Engineer: The target is a TrkA C-terminal domain-containing protein from Gammaproteobacteria, possibly just one domain of it: VTEEVVVKNHNAVGKRLAQLKLTDHGCFLTRVIRSQMEMPIDDNVVLNKGDVLQGSGDARRVKSIADRIGFISIHL

The starting binder is a nanobody, numbered sequentially along its chain: QVQLVESGGGLVQPGGSLRLSCAASGFTIEDFSMGWYRQAPGKQRELVARFLDFFPPDYADSVKGRFTISGDNAKNTVYLQMNSLKPEDTAVYYCNALQSLTFPGKERTSYWGQGTQVTVSS

Structure prediction before any mutation:
């Protein structure tokens, strides 16, 4: 699945993208949106509250990371 | 300067418990995917458990329900609690650190400890 996750949780704000260990768990980050603009992605990008991470992977794994770092954005 | 030091192994009777520790230095465990592997004589090294901060831990089927992996970032240490030990769990247990990267395609640094012996015997 592909989901957009809004970074909200204290345990995720301030972490670097690499520290989420997405690739190790079969999740692939495709976009990072900050202040309505797409950001360049690298291992050292530090997560801010309100950042939107767009990623894809197995539905269970995507839900697990989403629940741990924030919430899935509900776009219709 | 990188070092992984395992401890907590030993001889234990079937049904017993042991807690393995892996103290890391030279890097922060938050930047690595930490895991425990084991190797019995004449067998290939196999994954036992992988600590996954933002994901549920991965366990080998043979240890699910009996082993628990955990991490303490403040102590830069990963643990393996082993309960209900069986003779089949006898092996050298190795701590492994695999560098976490946002994208695949770059070479990932991997470190191994020297191992700690666990022997389960009557």
């Amino acid at each position: 699945v592909t989901e957009e996750v809004v970074v909200k949780n204290h345990n995720a704000v301030g972490k670097r993208l690499a520290q989420l260990k997405l690739t190790d768990h079969g999740c692939f980050l495709t976009r990072v949106i900050r202040s309505q603009m797409e950001m360049p992605i690298d291992d050292n990008v530090v997560l801010n509250k309100g950042d939107v991470l767009q990623g894809s992977g197995d539905a269970r794994r995507v839900k697990s990371i989403a629940d741990r770092i924030g919430f899935i954005s509900i776009h219709l | 300067q990188v070092q992984l030091v395992e401890s907590g192994g030993g001889l234990v009777q079937p049904g017993g418990s042991l807690r393995l520790s892996c103290a890391a230095s030279g890097f922060t465990i938050e930047d690595f995917s930490m895991g425990w592997y084991r190797q019995a004589p004449g067998k290939q090294r196999e994954l036992v458990a992988r600590f996954l901060d933002f994901f549920p831990p991965d366990y080998a089927d043979s240890v699910k329900g009996r082993f628990t992996i955990s991490g303490d970032n403040a102590k830069n240490t990963v643990y393996l609690q082993m309960n209900s030990l069986k003779p089949e769990d006898t092996a050298v247990y190795y701590c492994n650190a695999l560098q976490s990267l946002t994208f695949p395609g770059k070479e990932r640094t991997s470190y191994w400890g020297q191992g700690t012996q666990v022997t389960v015997s009557s």

How does it sit on the target?

Analyst: The model cannot place it with any confidence. All the structures and outcomes we discuss are computed, and none has been tested experimentally.

Engineer: The first round makes S33->T in the binder's CDR1 and F54->I in CDR2. Neither has known contacts yet. What happens?

Analyst: The design ranks higher and becomes the reference, the best so far, on which further mutations are made. T33 lies against the target's D24 and hydrogen-bonds to it. I54 rests on target N11 and makes a backbone hydrogen bond with R68. Both new side chains are beta-branched and may steady their loops, but I can't divide the credit.

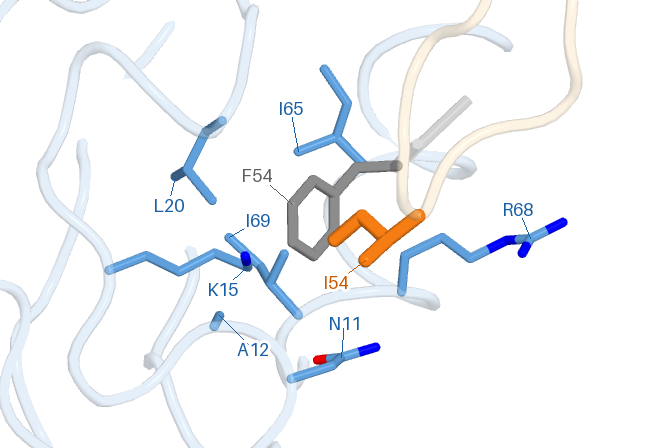
F54->I near target N11, I65 and R68, with the old side chain gray, the new one orange and target residues blue, as in all close-ups. These views use one predicted model apiece and draw its polar contacts as dashes; the discussion ignores those that don't recur across predictions.

Engineer: Next come F51->Y and T102->D. F51 only grazes target K21. T102, in CDR3, touches target L17 and D43, hydrogen-bonds to D43, and has backbone bonds with T23 and D43.

Analyst: Computed binding goes down, and the pose becomes uncertain. An aspartate beside the target's D43 would bring like charges together, a plausible cause, although the tyrosine may contribute.

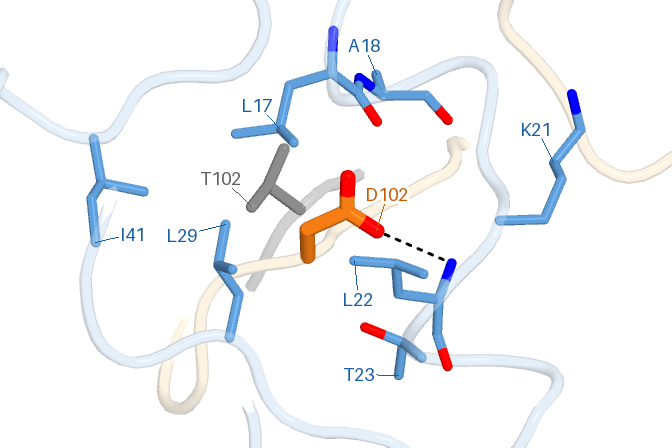
T102->D near target L17, T23 and L29.

Engineer: What about T102->S, together with L52->N? L52 has only slight contact with target K21 and D24.

Analyst: This is a poorer predicted binder, again without a dependable placement. Serine keeps the hydroxyl but lacks threonine's methyl, and asparagine replaces a nonpolar side chain. Lost nonpolar surface at either position could be responsible.

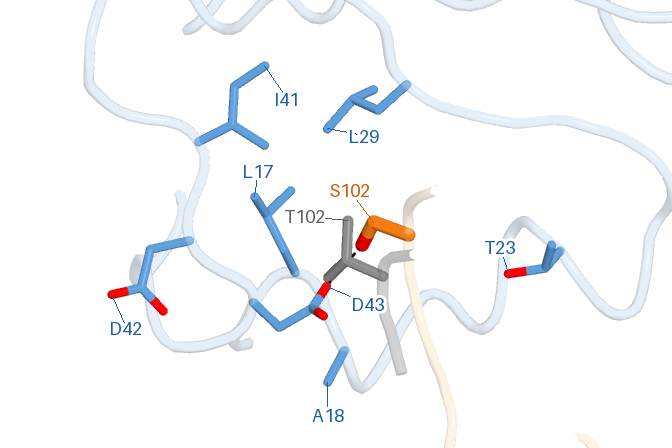
T102->S near target L17, T23 and D43.

Engineer: Now F55->V and L101->T. F55 lies against the target's helical residues H25, I65 and R68, while L101 just brushes A18, T23 and D43.

Analyst: The pair ranks higher and is carried forward. V55 keeps the same partners. T101 hydrogen-bonds to D43 and makes a backbone bond with T23, so a hydroxyl may suit this polar spot better than leucine. Elsewhere, binder R50, S100 and F103 settle against target D24, A18 and D42 respectively, while binder E30 loses a backbone bond with K21.

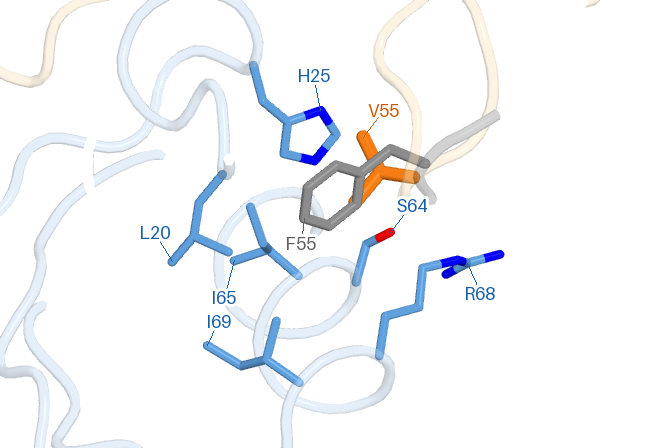
F55->V near target H25, I65 and R68.

Engineer: Then I54->L and S100->D. I54 has its backbone bond with target R68, and S100 touches A18.

Analyst: Computed binding falls. L54 keeps that bond and reaches target L20. D100 touches A18 and forms a salt bridge with K21, but it also sits near the target's negative D24. That repulsion may outweigh the gain. Binder E30 also loses its salt bridge with K15, and R50 and P56 lose packing against D24 and R68.

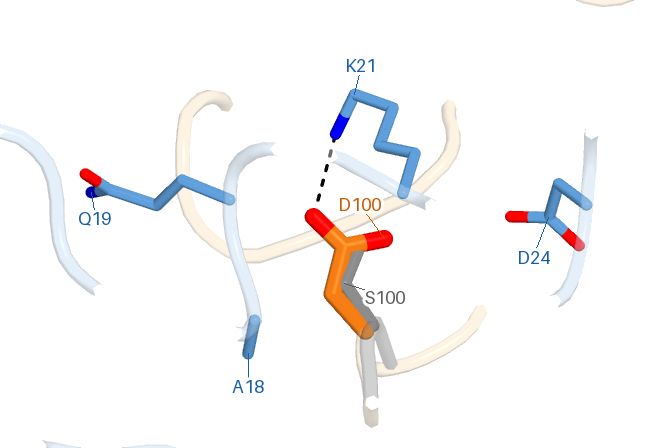
S100->D near target A18, K21 and D24.

Engineer: How does T102->L fare alone? The threonine touches target L17 and bonds to D43 through both side chain and backbone.

Analyst: It ranks about level, so T102 stays. Leucine contacts target L17 and L29, with backbone bonds to T23 and D43. The hydroxyl is evidently dispensable here, perhaps because nonpolar packing compensates. Binder R50 loses its salt bridge with D24, and S100 and F103 slip off A18 and D42.

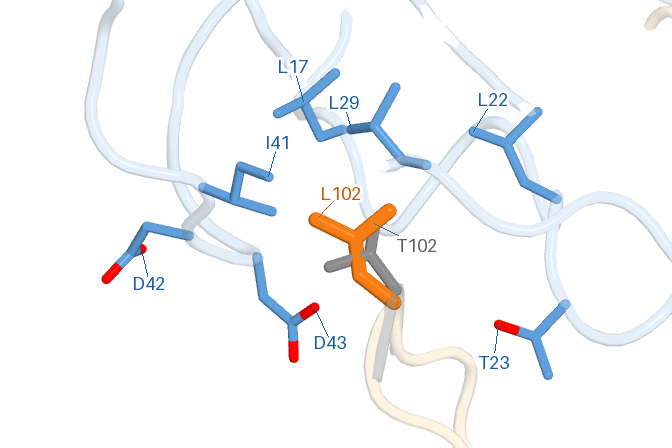
T102->L near target L17, L29 and D43.

Engineer: Further along CDR3 are F103->L and P104->L. F103 covers target I41, D42 and D43, and P104 meets T23 and F28.

Analyst: Computed binding is essentially unchanged, and neither is kept. L103 retains only I41, and L104 only F28. Those are the hydrophobic partners, which suggests the other contacts add little.

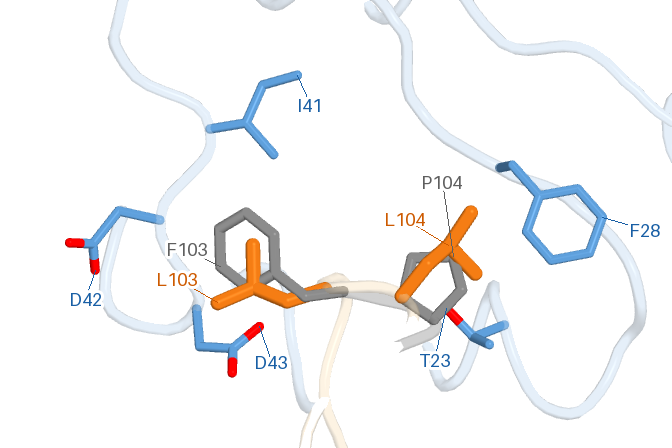
F103->L and P104->L near target F28, I41 and D43.

Engineer: What do V55->L and S100->A do? V55 sits against target H25, I65 and R68, and S100 against A18.

Analyst: They give a better predicted binder, our new reference. L55 contacts L22, H25 and I65, while A100 fits against A18 and K21. Binder I54 also gains target A12, and P56 gains H25. Leucine's longer reach and alanine's small nonpolar surface may both improve the fit, though their effects can't be separated.

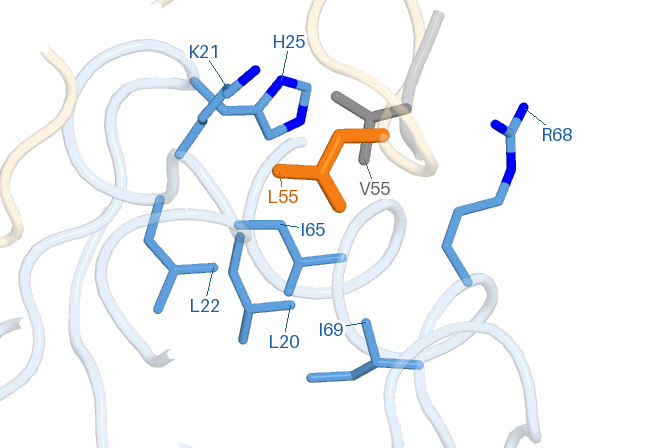
V55->L near target L22, H25 and I65.

Engineer: Suppose I54->F and L55->V, both residues seen there before. I54 touches target N11 and A12 and has its backbone bond with R68. L55 touches L22, H25 and I65.

Analyst: That ranks lower. F54 makes broad contact with L20, H25, I65, R68 and I69, plus backbone bonds with H25 and S64. But V55 keeps only H25, binder P56 leaves H25 and R68, and R50 stops packing against D24. The ring seems to take over its neighbors' space, so one residue's gains may cost the loop as a whole.

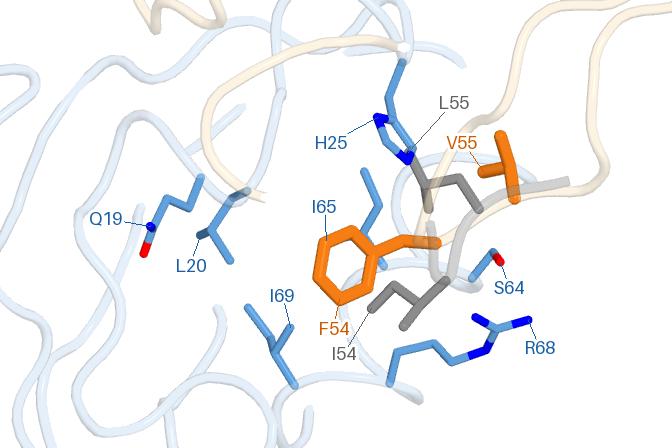
I54->F and L55->V near target H25, I65 and R68, with the old binder laid onto the new pose.

Engineer: Next are R50->L and D53->N. Binder R50 lies along target D24, with a salt bridge and a hydrogen bond to its backbone. D53 touches target K21 and forms a salt bridge with it.

Analyst: The ranking hardly moves, and the reference stands. L50 has no lasting contact. N53 still touches K21 and hydrogen-bonds to it and to the backbone of Q19, while binder L52 moves against K21 and D24. Either those salt bridges contribute little or the new contacts offset their loss.

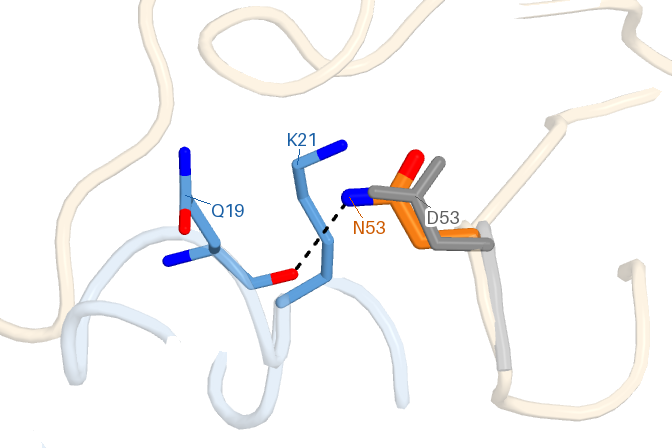
D53->N near target Q19 and K21.

Engineer: And D53->G alone, at that same salt bridge with K21?

Analyst: Computed binding goes up, and the glycine is kept. It scarcely contacts K21, so the contacts don't explain the gain. Glycine may allow a more favorable turn in CDR2, but that is conjecture.

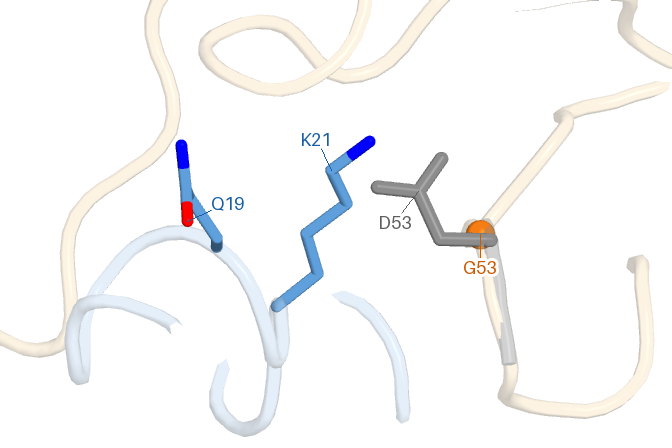
D53->G near target Q19 and K21.

Engineer: Binder R108, in CDR3, forms a salt bridge with target D24. What does R108->K give?

Analyst: A poorer predicted binder, although lysine keeps the salt bridge. The backbone bond with target T23 shifts from binder T102 to T101. Arginine's broad guanidinium group may hold D24 in a geometry that lysine can't match, so charge alone seems insufficient.

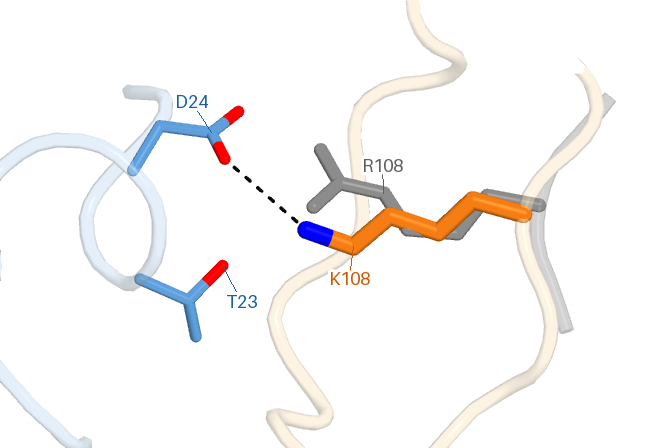
R108->K near target T23 and D24.

Engineer: How about L52->F and P104->F? L52 now rests on target H25, and P104 on F28.

Analyst: The design ranks about the same and isn't adopted. Both rings keep those partners, with F52 adding D24 and F104 adding T23. Binder I29 gains a backbone bond with K21, and P56 trades its packing against H25 for a backbone bond. R50 loses its packing and salt bridge with D24, so gains and losses may cancel.

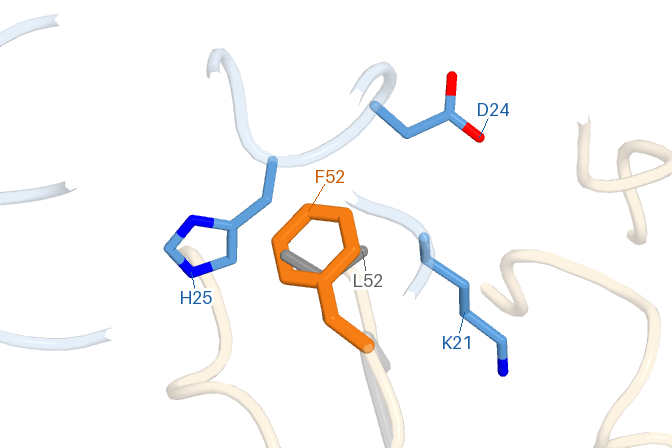
L52->F near target K21, D24 and H25.

Engineer: Then F103->K, where the ring lies against target I41 and D43?

Analyst: Computed binding holds steady, and F103 stays. Lysine only skims those residues and forms no salt bridge despite the nearby aspartates. Binder T101 gains a backbone bond with T23. Position 103 appears tolerant.

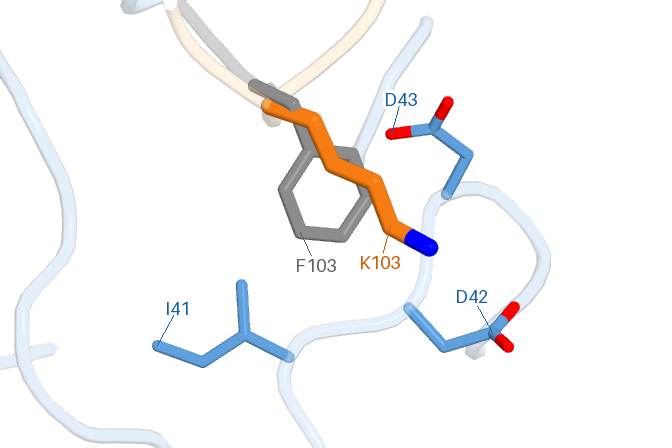
F103->K near target I41, D42 and D43.

Engineer: Now T33->S and A100->T. T33 touches and hydrogen-bonds to target D24, and A100 sits against A18 and K21.

Analyst: This ranks far lower. S33 still touches D24 but loses the hydrogen bond, and binder R50 lets go of D24 entirely. T100 keeps both partners and bonds to the backbone of A18, and T101 gains the T23 backbone bond. A weakened hold on D24, crowding at position 100, or both could explain the drop.

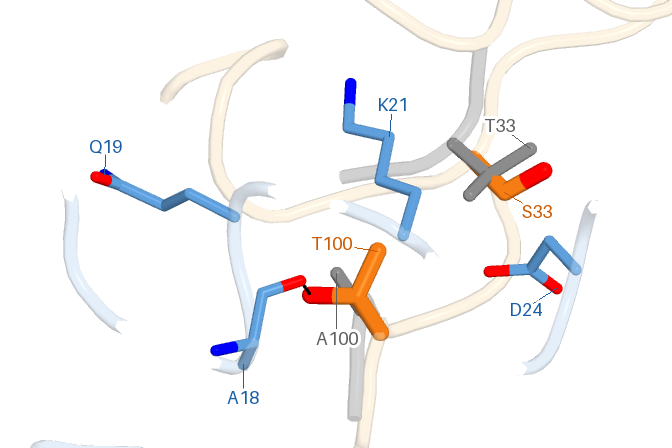
A100->T and T33->S near target A18, K21 and D24.

Engineer: What about A100->P by itself, at that same contact with A18 and K21?

Analyst: It is a much poorer predicted binder. Proline keeps A18 but loses K21. Binder R50 and I54 lose packing against D24 and A12, though E30 and T101 gain backbone bonds with K21 and T23. Proline restricts the backbone and removes its amide hydrogen, which may distort CDR3.

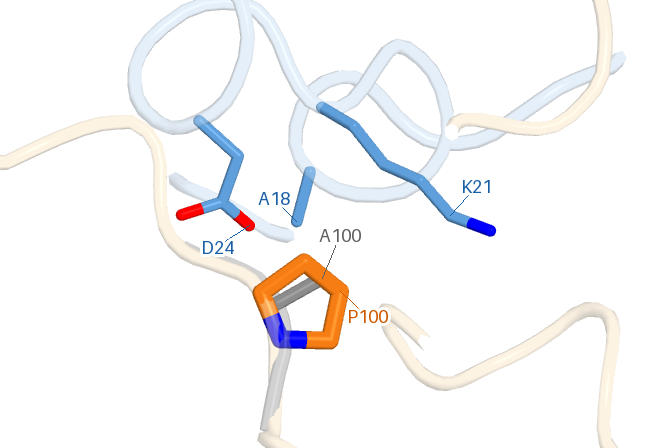
A100->P near target A18, K21 and D24.

Engineer: Which design is best overall?

Analyst: The reference carrying S33->T, D53->G, F54->I, F55->L, S100->A and L101->T. It ranks far above the start, with a moderately confident predicted interface: QVQLVESGGGLVQPGGSLRLSCAASGFTIEDFTMGWYRQAPGKQRELVARFLGILPPDYADSVKGRFTISGDNAKNTVYLQMNSLKPEDTAVYYCNALQATTFPGKERTSYWGQGTQVTVSS

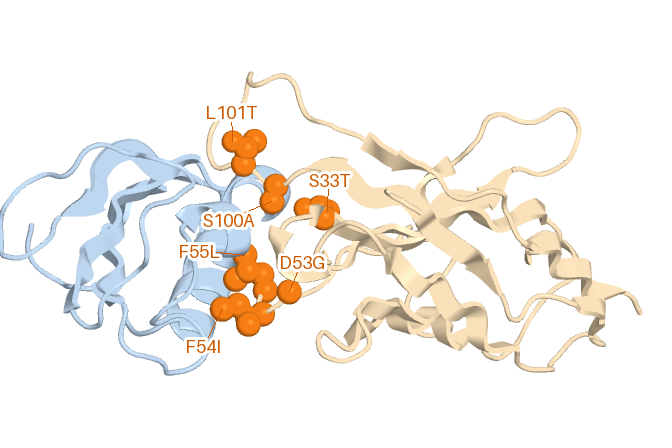
The final complex, with the target pale blue, the binder pale orange and side chains that differ from the start as orange spheres.

Engineer: So what does this target want from a binder?

Analyst: The predictions favor surrounding target D24 with a threonine at binder position 33 and an arginine at 108. R50 joins them, but appears more replaceable. In CDR2 they favor glycine at 53, then the aliphatic I54 beside target N11 and A12, and L55 with P56 along the helical surface around H25, I65 and R68.

In CDR3 they favor a small alanine at 100 against A18 and K21, and threonine at 101 bonding to D43. Position 102 takes threonine or leucine, both touching L17 and making backbone bonds with the target, while 103 and 104 tolerate the substitutions tried. Binder E30, D31, D58 and K106 form salt bridges with target K15, R16, R61 and D43 respectively, though none was varied.

The clearest things to avoid are proline at 100 and lysine at 108. Evidence from paired mutations also argues against aspartate or threonine at 100, aspartate or serine at 102, serine at 33, and phenylalanine or leucine at 54. An added contact or salt bridge does not by itself raise predicted binding, so judge each side chain by what happens to its neighbors too.